# Shaping a nanobody against a helix-turn-helix protein

Our target is a helix-turn-helix domain-containing protein, possibly just one domain of it. The site we are looking at is mostly helical, a hydrophobic patch bordered by positively charged side chains.

Here is the target: MSTSTPASLPRPREAGDATRLLLTVEQAARRLSVGRTTMFKLIKSGDVDSVRIGHARRVPAEALTAYINRLARNAA

And here is our starting nanobody: EVQLLESGGGEVQPGGSLRLSCAASGFTLSKYSMHWYRQAPGKQREWVSTIDSDGDTEYASSVKGRFTISRDNAKNTLYLQMSSLRAEDTAVYYCAKLVWFPAGRKLKAYWGQGTLVTVKP

Modelled complex:
């Protein structure tokens, strides 16, 4: 009765392969003690990476981690 | 001059509790968002918790329900109450003040020296 379905075919992007927390711009801004406008400046300059999900812009938590660690290395 | 001095770290068994303190000087702590970060051996420094100037708090999912950030404005001191500690909580814990300087288009991070928390089975 049932037919086999290839198990390797596409899986949802949000599932399984990456444990990835996506933040709103406002959430990301709070973690950096900046306002929303400044957060967009950091995204535009490339200091903080972002992605688009539909029309919404989101900031991966690892992008904030990377940015903070660059600040920590440069704090002299 | 901004100074942050963490204390309260130590060795604790799994399931145990510790309270970390961060004494701030050179600024009024309650006027700024303040943060706790941690860095496990061989890993990047990661965000743990934030308390903003209005007193609203936020936590990393890995610690939510186990850690509580708070402050005492009269003592100009930030706290992190940690409970139900686990081996993965082993790290150097840092308090942080982050300040945007518009003229230089620069975010500056002020860190303390850190306090070591070791959770040993």
């Amino acid at each position: 009765m049932s037919t086999s379905t290839p198990a390797s075919l596409p899986r949802p992007r949000e599932a399984g392969d990456a444990t990835r927390l996506l933040l709103t711009v406002e959430q990301a801004a709070r973690r950096l003690s900046v306002g929303r406008t400044t957060m967009f400046k950091l995204i535009k300059s490339g200091d903080v990476d972002s992605v688009r999900i539909g029309h919404a812009r989101r900031v991966p938590a690892e992008a904030l981690t990377a940015y903070i660690n660059r600040l920590a290395r440069n704090a002299a | 001059e901004v100074q942050l001095l963490e204390s309260g770290g130590g060795e604790v068994q799994p399931g145990g509790s510790l309270r970390l303190s961060c004494a701030a000087s050179g600024f009024t702590l309650s006027k700024y968002s303040m943060h706790w970060y941690r860095q496990a051996p061989g890993k990047q420094r990661e965000w743990v918790s934030t308390i903003d100037s209005d007193g609203d708090t936020e936590y990393a999912s890995s610690v939510k329900g186990r850690f509580t950030i708070s402050r005492d404005n009269a003592k100009n001191t930030l706290y992190l109450q940690m409970s139900s500690l686990r081996a993965e909580d082993t790290a150097v814990y840092y308090c942080a003040k982050l300040v945007w300087f518009p003229a230089g288009r620069k975010l500056k991070a002020y860190w303390g020296q850190g306090t070591l928390v070791t959770v040993k089975p």

Every structure and every effect on binding here is computed, not measured. Residues are numbered sequentially along each chain, without an antibody numbering scheme.

At the start, the binder's CDR3 loop lays L98, W100, L107 and A109 across the patch. Its framework adds Y37 and W111 against target I68, W47 against target R31, and Q44 and R45 at target N69. Binder H35 hydrogen-bonds to target S33, and binder E58 forms a salt bridge with target R30. This design is our first lead, and every substitution is made on the binder.

## 1. L107T and A109K

So, the L107T and A109K candidate versus the current lead: it is predicted to bind far more weakly. In the lead, L107 rests on target L32, Y67 and L71, and A109 also meets L71. The candidate has no reliable placement, plausibly because polar and charged side chains suit that greasy surface poorly.

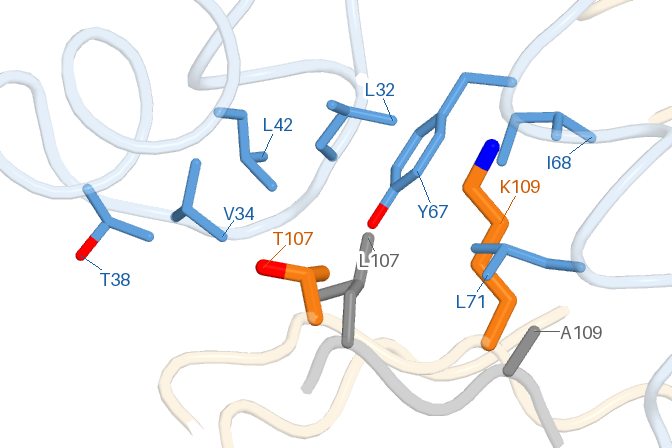
L107T and A109K overlaid on the lead's pose near target L32, Y67 and L71, with old side chains gray, new ones orange and target residues blue. These views use one predicted model apiece and draw its polar contacts as dashes; the discussion ignores those that don't recur across predictions.

## 2. W47E and W100L

With W47E and W100L, predicted affinity comes out far behind the current lead. W47 lies against target R31, while W100 covers target T38 and L42. Glutamate could in principle pair with the arginine, but no convincing complex emerges. Losing either broad ring could be responsible.

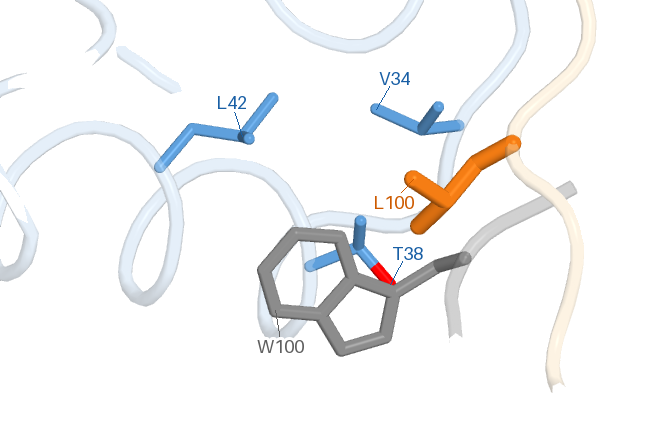
W100L beside target V34, T38 and L42.

## 3. W100Q and A109R

Were the binder to take on W100Q and A109R, we would expect a large loss of binding. Glutamine replaces the ring over target T38 and L42, and a long, charged arginine replaces the methyl group at target L71. The pose becomes uncertain, so disrupted hydrophobic packing is only an inference.

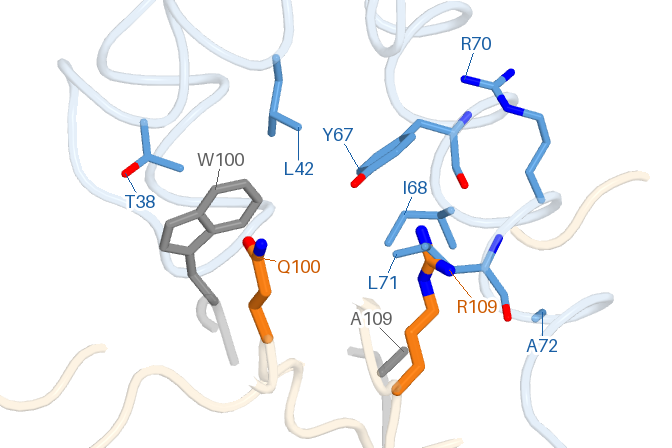
W100Q and A109R overlaid on the lead's pose near target T38, L42 and L71.

## 4. T50H and R105D

After T50H and R105D, the modelled interface is plausibly more stable. In CDR2, T50 only grazes target R30 and R31, whereas histidine settles against R30. In CDR3, R105 holds a positive charge near target K41, and aspartate turns that likely repulsion into a salt bridge. That is an attractive explanation, though we cannot separate the two substitutions. Both go into the new lead.

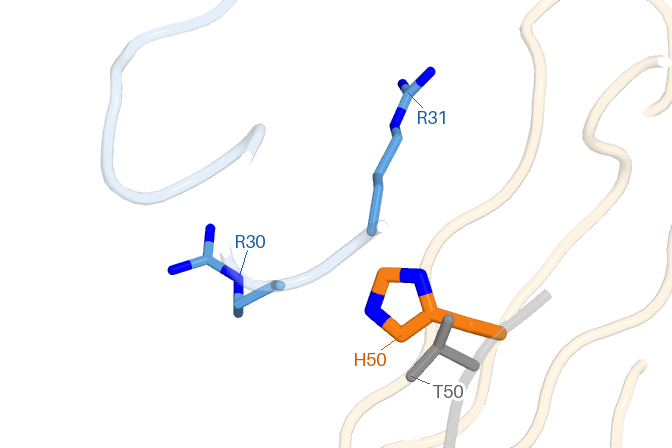
T50H beside target R30 and R31.

## 5. L98M and W100I

L98M with W100I appears strongly detrimental to predicted binding. In the current lead, L98 nestles against target L32 and I68, and W100 against target T38 and L42. Both replacements are hydrophobic, yet the candidate finds no dependable pose, which suggests that shape matters too.

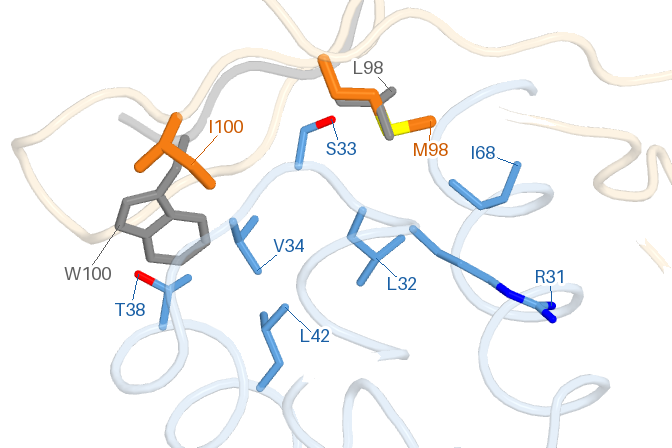
L98M and W100I among target L32, T38, L42 and I68.

## 6. H50E and L98Y

The H50E and L98Y candidate's computed binding falls far short of the current lead's. The substitutions remove histidine from target R30 and leucine from target L32 and I68. We cannot trust any new contacts, but tyrosine may be pushing a hydroxyl into a nonpolar spot.

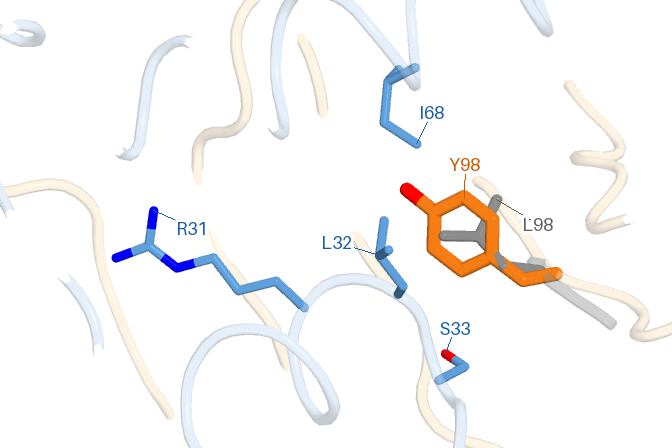
L98Y overlaid on the lead's pose near target L32 and I68.

## 7. H50Q and L98D

Now H50Q and L98D versus the current lead: the candidate is predicted to bind much more weakly. Glutamine replaces the ring at target R30, and aspartate replaces the leucine at target L32 and I68. No clear binding mode results. Burying a charge there is probably costly, though H50Q may contribute.

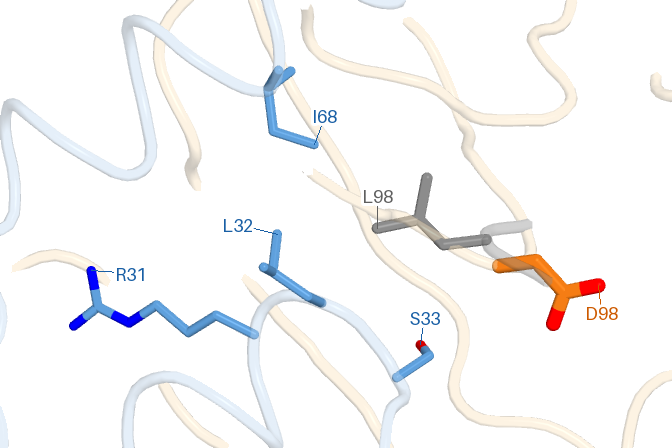
L98D superimposed on the lead's pose beside target L32 and I68.

## 8. L98I and L107I

The expected affinity with L98I and L107I, set against the current lead, comes out far behind. Both leucines touch target L32, with L98 also reaching target I68, and L107 target Y67 and L71. Isoleucine merely moves a branch closer to the backbone, yet the complex is no longer well defined. The fit at one or both positions seems exacting.

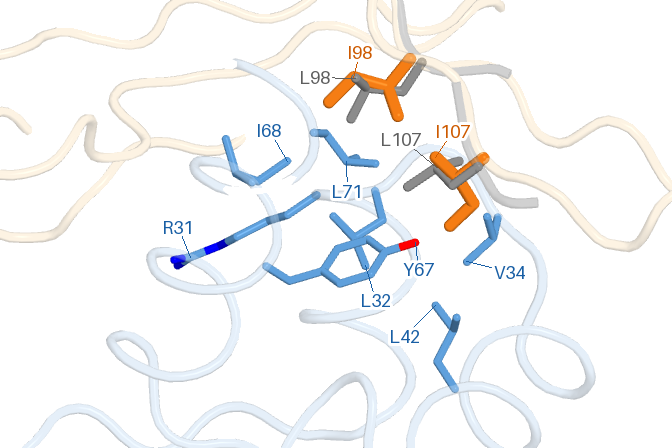
L98I and L107I among target L32, Y67, I68 and L71.

## 9. D52R and A109E

Were the binder to adopt D52R and A109E, the predicted result would be a severe loss of binding. D52 only brushes target R30, and A109 sits on target L71. Arginine could repel R30, and glutamate could sit badly on leucine, but we have no credible pose to check either idea.

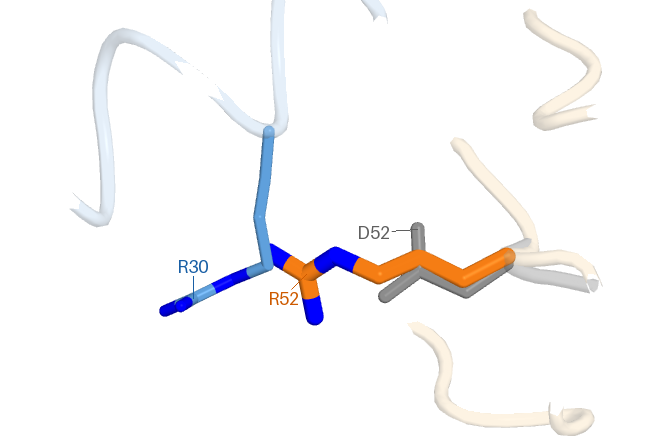
D52R overlaid on the lead's pose near target R30.

## 10. L98F and V99E

After L98F and V99E, the modelled interface is plausibly about as stable as before. Phenylalanine keeps target L32 and I68 and adds S33 and L71, while position 99 makes no lasting contact either way. Binder Y37 also gains a hydrogen bond to the backbone of target R31. These extra contacts bring no clear advantage, so the current lead stays.

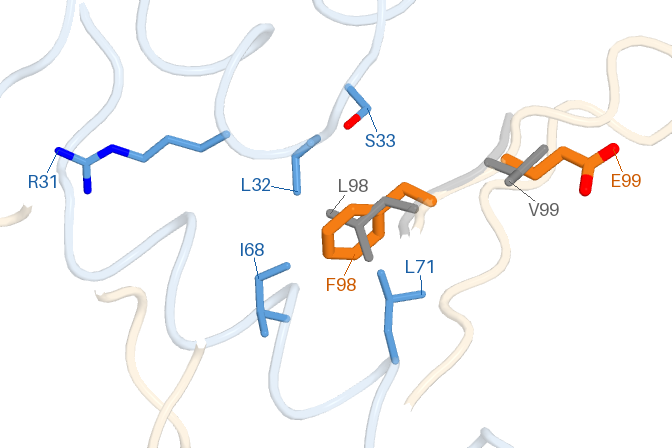
L98F and V99E with target L32, S33, I68 and L71.

## 11. D105S and L107G

D105S with L107G appears highly detrimental to computed binding. Serine gives up the charge that pairs with target K41, and glycine removes the side chain lying on target L32, Y67 and L71. Either loss might explain why the candidate cannot be placed with confidence.

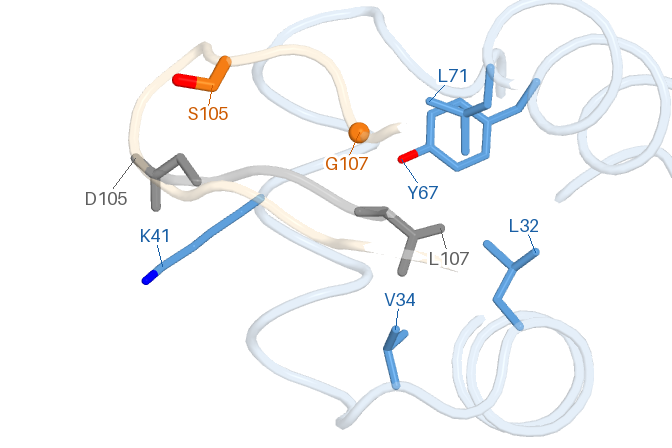
D105S and L107G near target L32, K41, Y67 and L71.

## 12. H50T and D52S

The H50T and D52S candidate outperforms the current lead in predicted binding. Position 50 returns to threonine, trading packing against target R30 for a glancing touch, and serine loses the faint contact D52 has with that arginine. The contacts do not explain the gain. This becomes our lead, differing from the start by D52S and R105D.

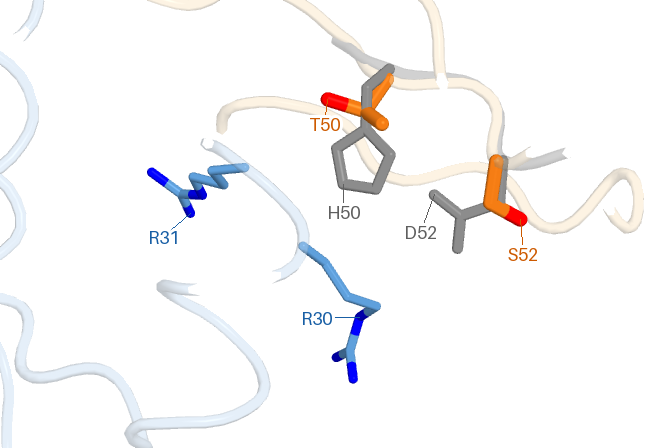
H50T and D52S beside target R30 and R31.

## 13. W47Q and L98Y

So, W47Q and L98Y versus the current lead: much weaker binding is predicted. The tryptophan against target R31 is gone, tyrosine replaces the leucine on target L32 and I68, and no settled pose remains. Both tyrosine candidates fare badly where a phenylalanine candidate holds level, which casts suspicion on the hydroxyl, although each carries a second substitution.

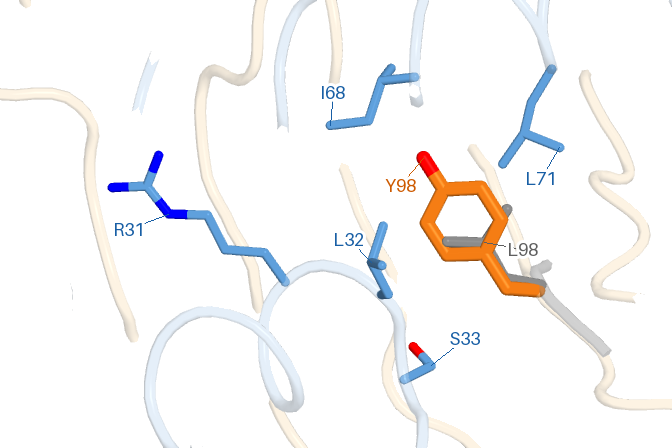
L98Y among target R31, L32, I68 and L71.

## 14. D105L and L107Y

With D105L and L107Y, computed affinity comes out far behind the current lead. Leucine cannot make the salt bridge to target K41, and tyrosine may be too bulky for the space L107 fills among target L32, Y67 and L71. The new arrangement is too uncertain to tell us more.

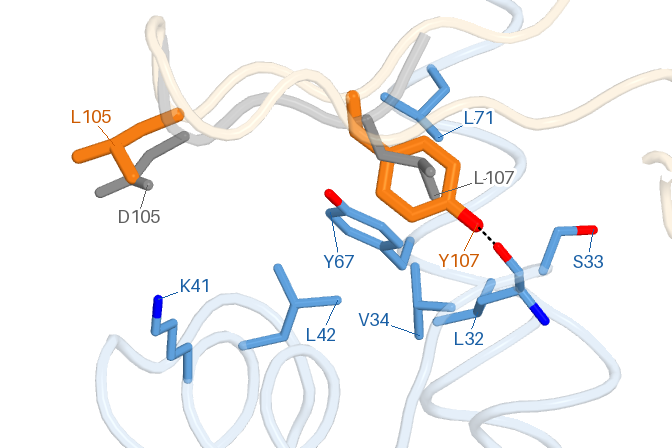
D105L and L107Y near target L32, K41, Y67 and L71.

## 15. L107G and A109V

Were the binder to take on L107G and A109V, we would expect binding to drop sharply. Glycine strips away the packing on target L32, Y67 and L71, and valine adds branching beside L71. This time D105 is kept and a reliable pose is still missing, consistent with an important role for L107.

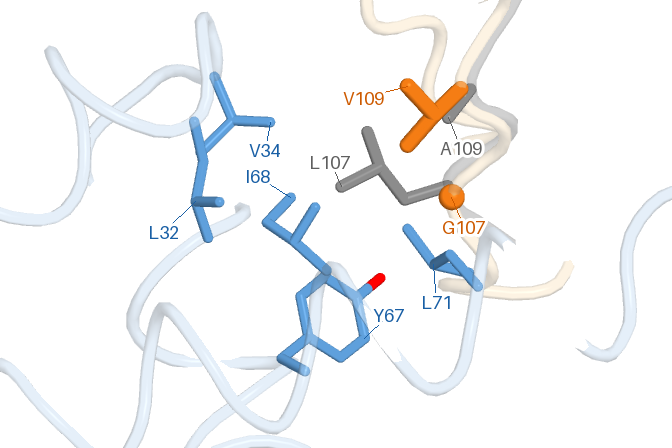
L107G and A109V beside target L32, Y67 and L71.

## 16. G104E and A109S

The predicted interface after G104E and A109S is plausibly more stable. Serine keeps alanine's packing on target L71 and adds a hydrogen bond to that residue's backbone. Position 104 has no persistent target contact before or after. A small hydroxyl reaching the backbone offers a reasonable explanation, but G104E could help indirectly. We carry both forward.

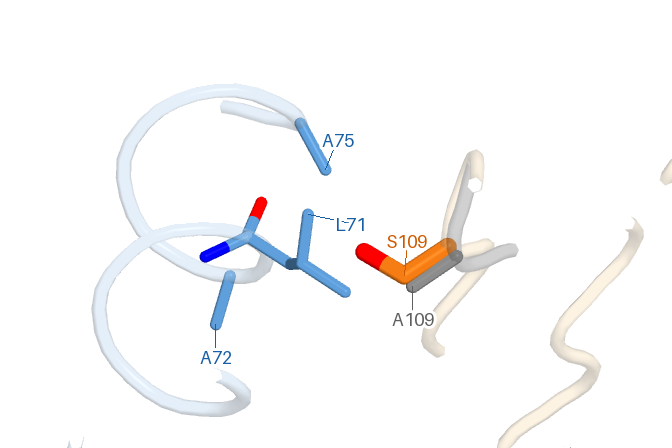
A109S beside target L71, A72 and A75.

## 17. W47F and S109M

W47F with S109M appears very detrimental to modelled binding. Phenylalanine loses tryptophan's contact with target R31 and only skims target N69. Methionine loses the backbone hydrogen bond and merely grazes target I68, L71 and A72. Meanwhile, binder E58 stops packing against target R30 and gains a salt bridge to R31, suggesting that the binder has shifted.

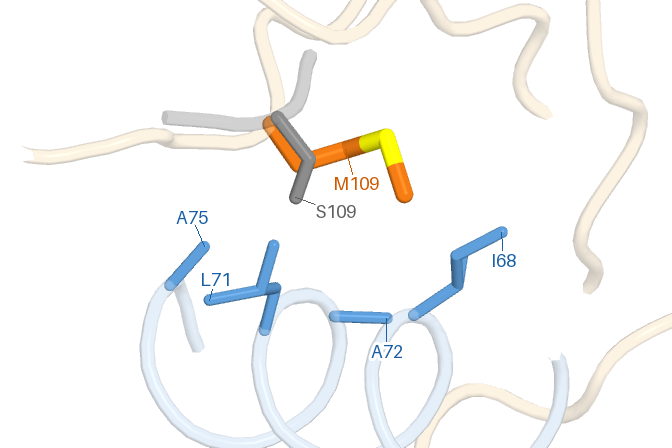
S109M near target I68, L71 and A72.

## 18. L98F and D105E

The L98F and D105E candidate's predicted binding roughly parallels the current lead's. Glutamate preserves the salt bridge to target K41, and phenylalanine adds target L71 to L32 and I68. Binder Y37 gains its hydrogen bond to the target R31 backbone, and binder R45 meets target A72. Both substitutions look tolerated, but neither is kept.

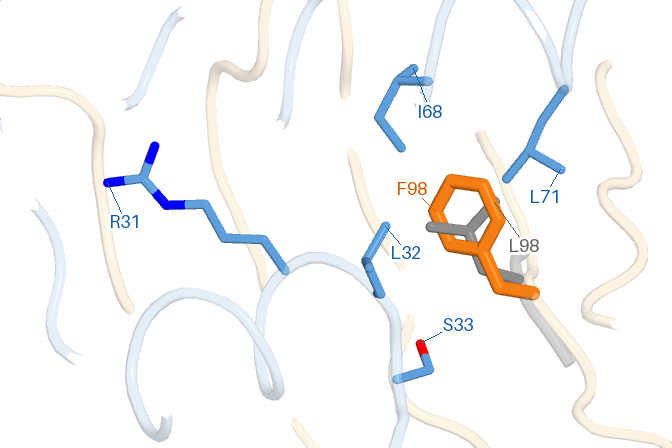
L98F among target L32, I68 and L71.

## 19. T50N and S109F

So, T50N and S109F versus the current lead: the candidate is expected to bind far more weakly. T50 hardly reaches target R30, whereas S109 both touches and hydrogen-bonds to target L71. Phenylalanine lacks the hydroxyl and may crowd the helix, though there is no trustworthy pose to confirm it.

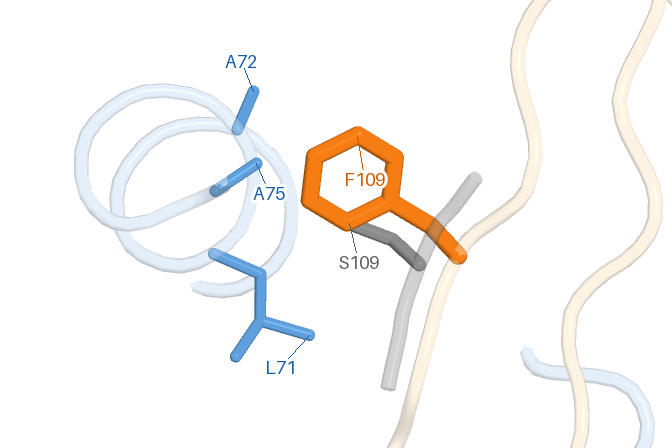
S109F beside target L71, A72 and A75.

## What this target wants from a binder

Our best design overall is candidate 16, which carries D52S, G104E, R105D and A109S and is predicted to bind far better than the start.

Here is its sequence: EVQLLESGGGEVQPGGSLRLSCAASGFTLSKYSMHWYRQAPGKQREWVSTISSDGDTEYASSVKGRFTISRDNAKNTLYLQMSSLRAEDTAVYYCAKLVWFPAEDKLKSYWGQGTLVTVKP

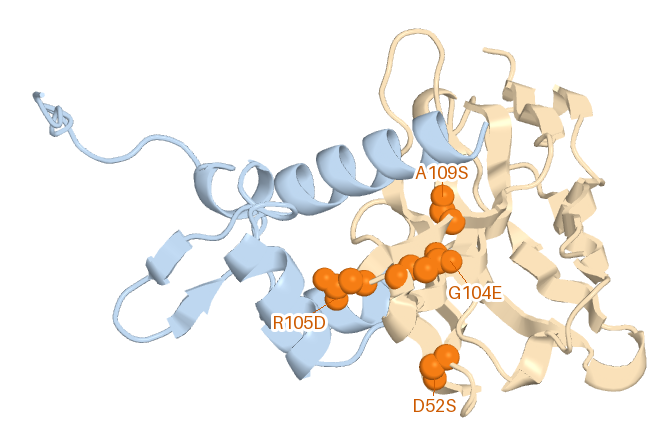
The whole final complex, with the target pale blue, the binder pale orange and side chains that differ from the start as orange spheres.

Because the substitutions come in pairs, what we say about single positions is inference. The predictions favor a closely fitted hydrophobic core in CDR3: leucine or phenylalanine at 98 against target L32 and I68, tryptophan at 100 over target T38, K41 and L42, and leucine at 107 against target L32, Y67 and L71.

Around that core, they favor an acidic side chain at binder position 105, aspartate or glutamate, facing target K41. Position 109 does best when small, with serine able to reach the backbone of target L71. The best design also keeps W47 on target R31, H35 bonded to target S33, E58 paired with target R30, and the framework residues Y37, Q44, R45 and W111 along the target helix that bears I68 and N69. Binder S52 and E104 belong to improved candidates, but have no steady contacts to explain a role.

The predictions argue against a positive charge facing target K41, bulky or charged residues at 109, aspartate or tyrosine at 98, and replacing W47, W100 or L107. Even conservative hydrophobic swaps can fare badly here, so they favor preserving the shape of the core while matching charges and hydrogen bonds at its rim.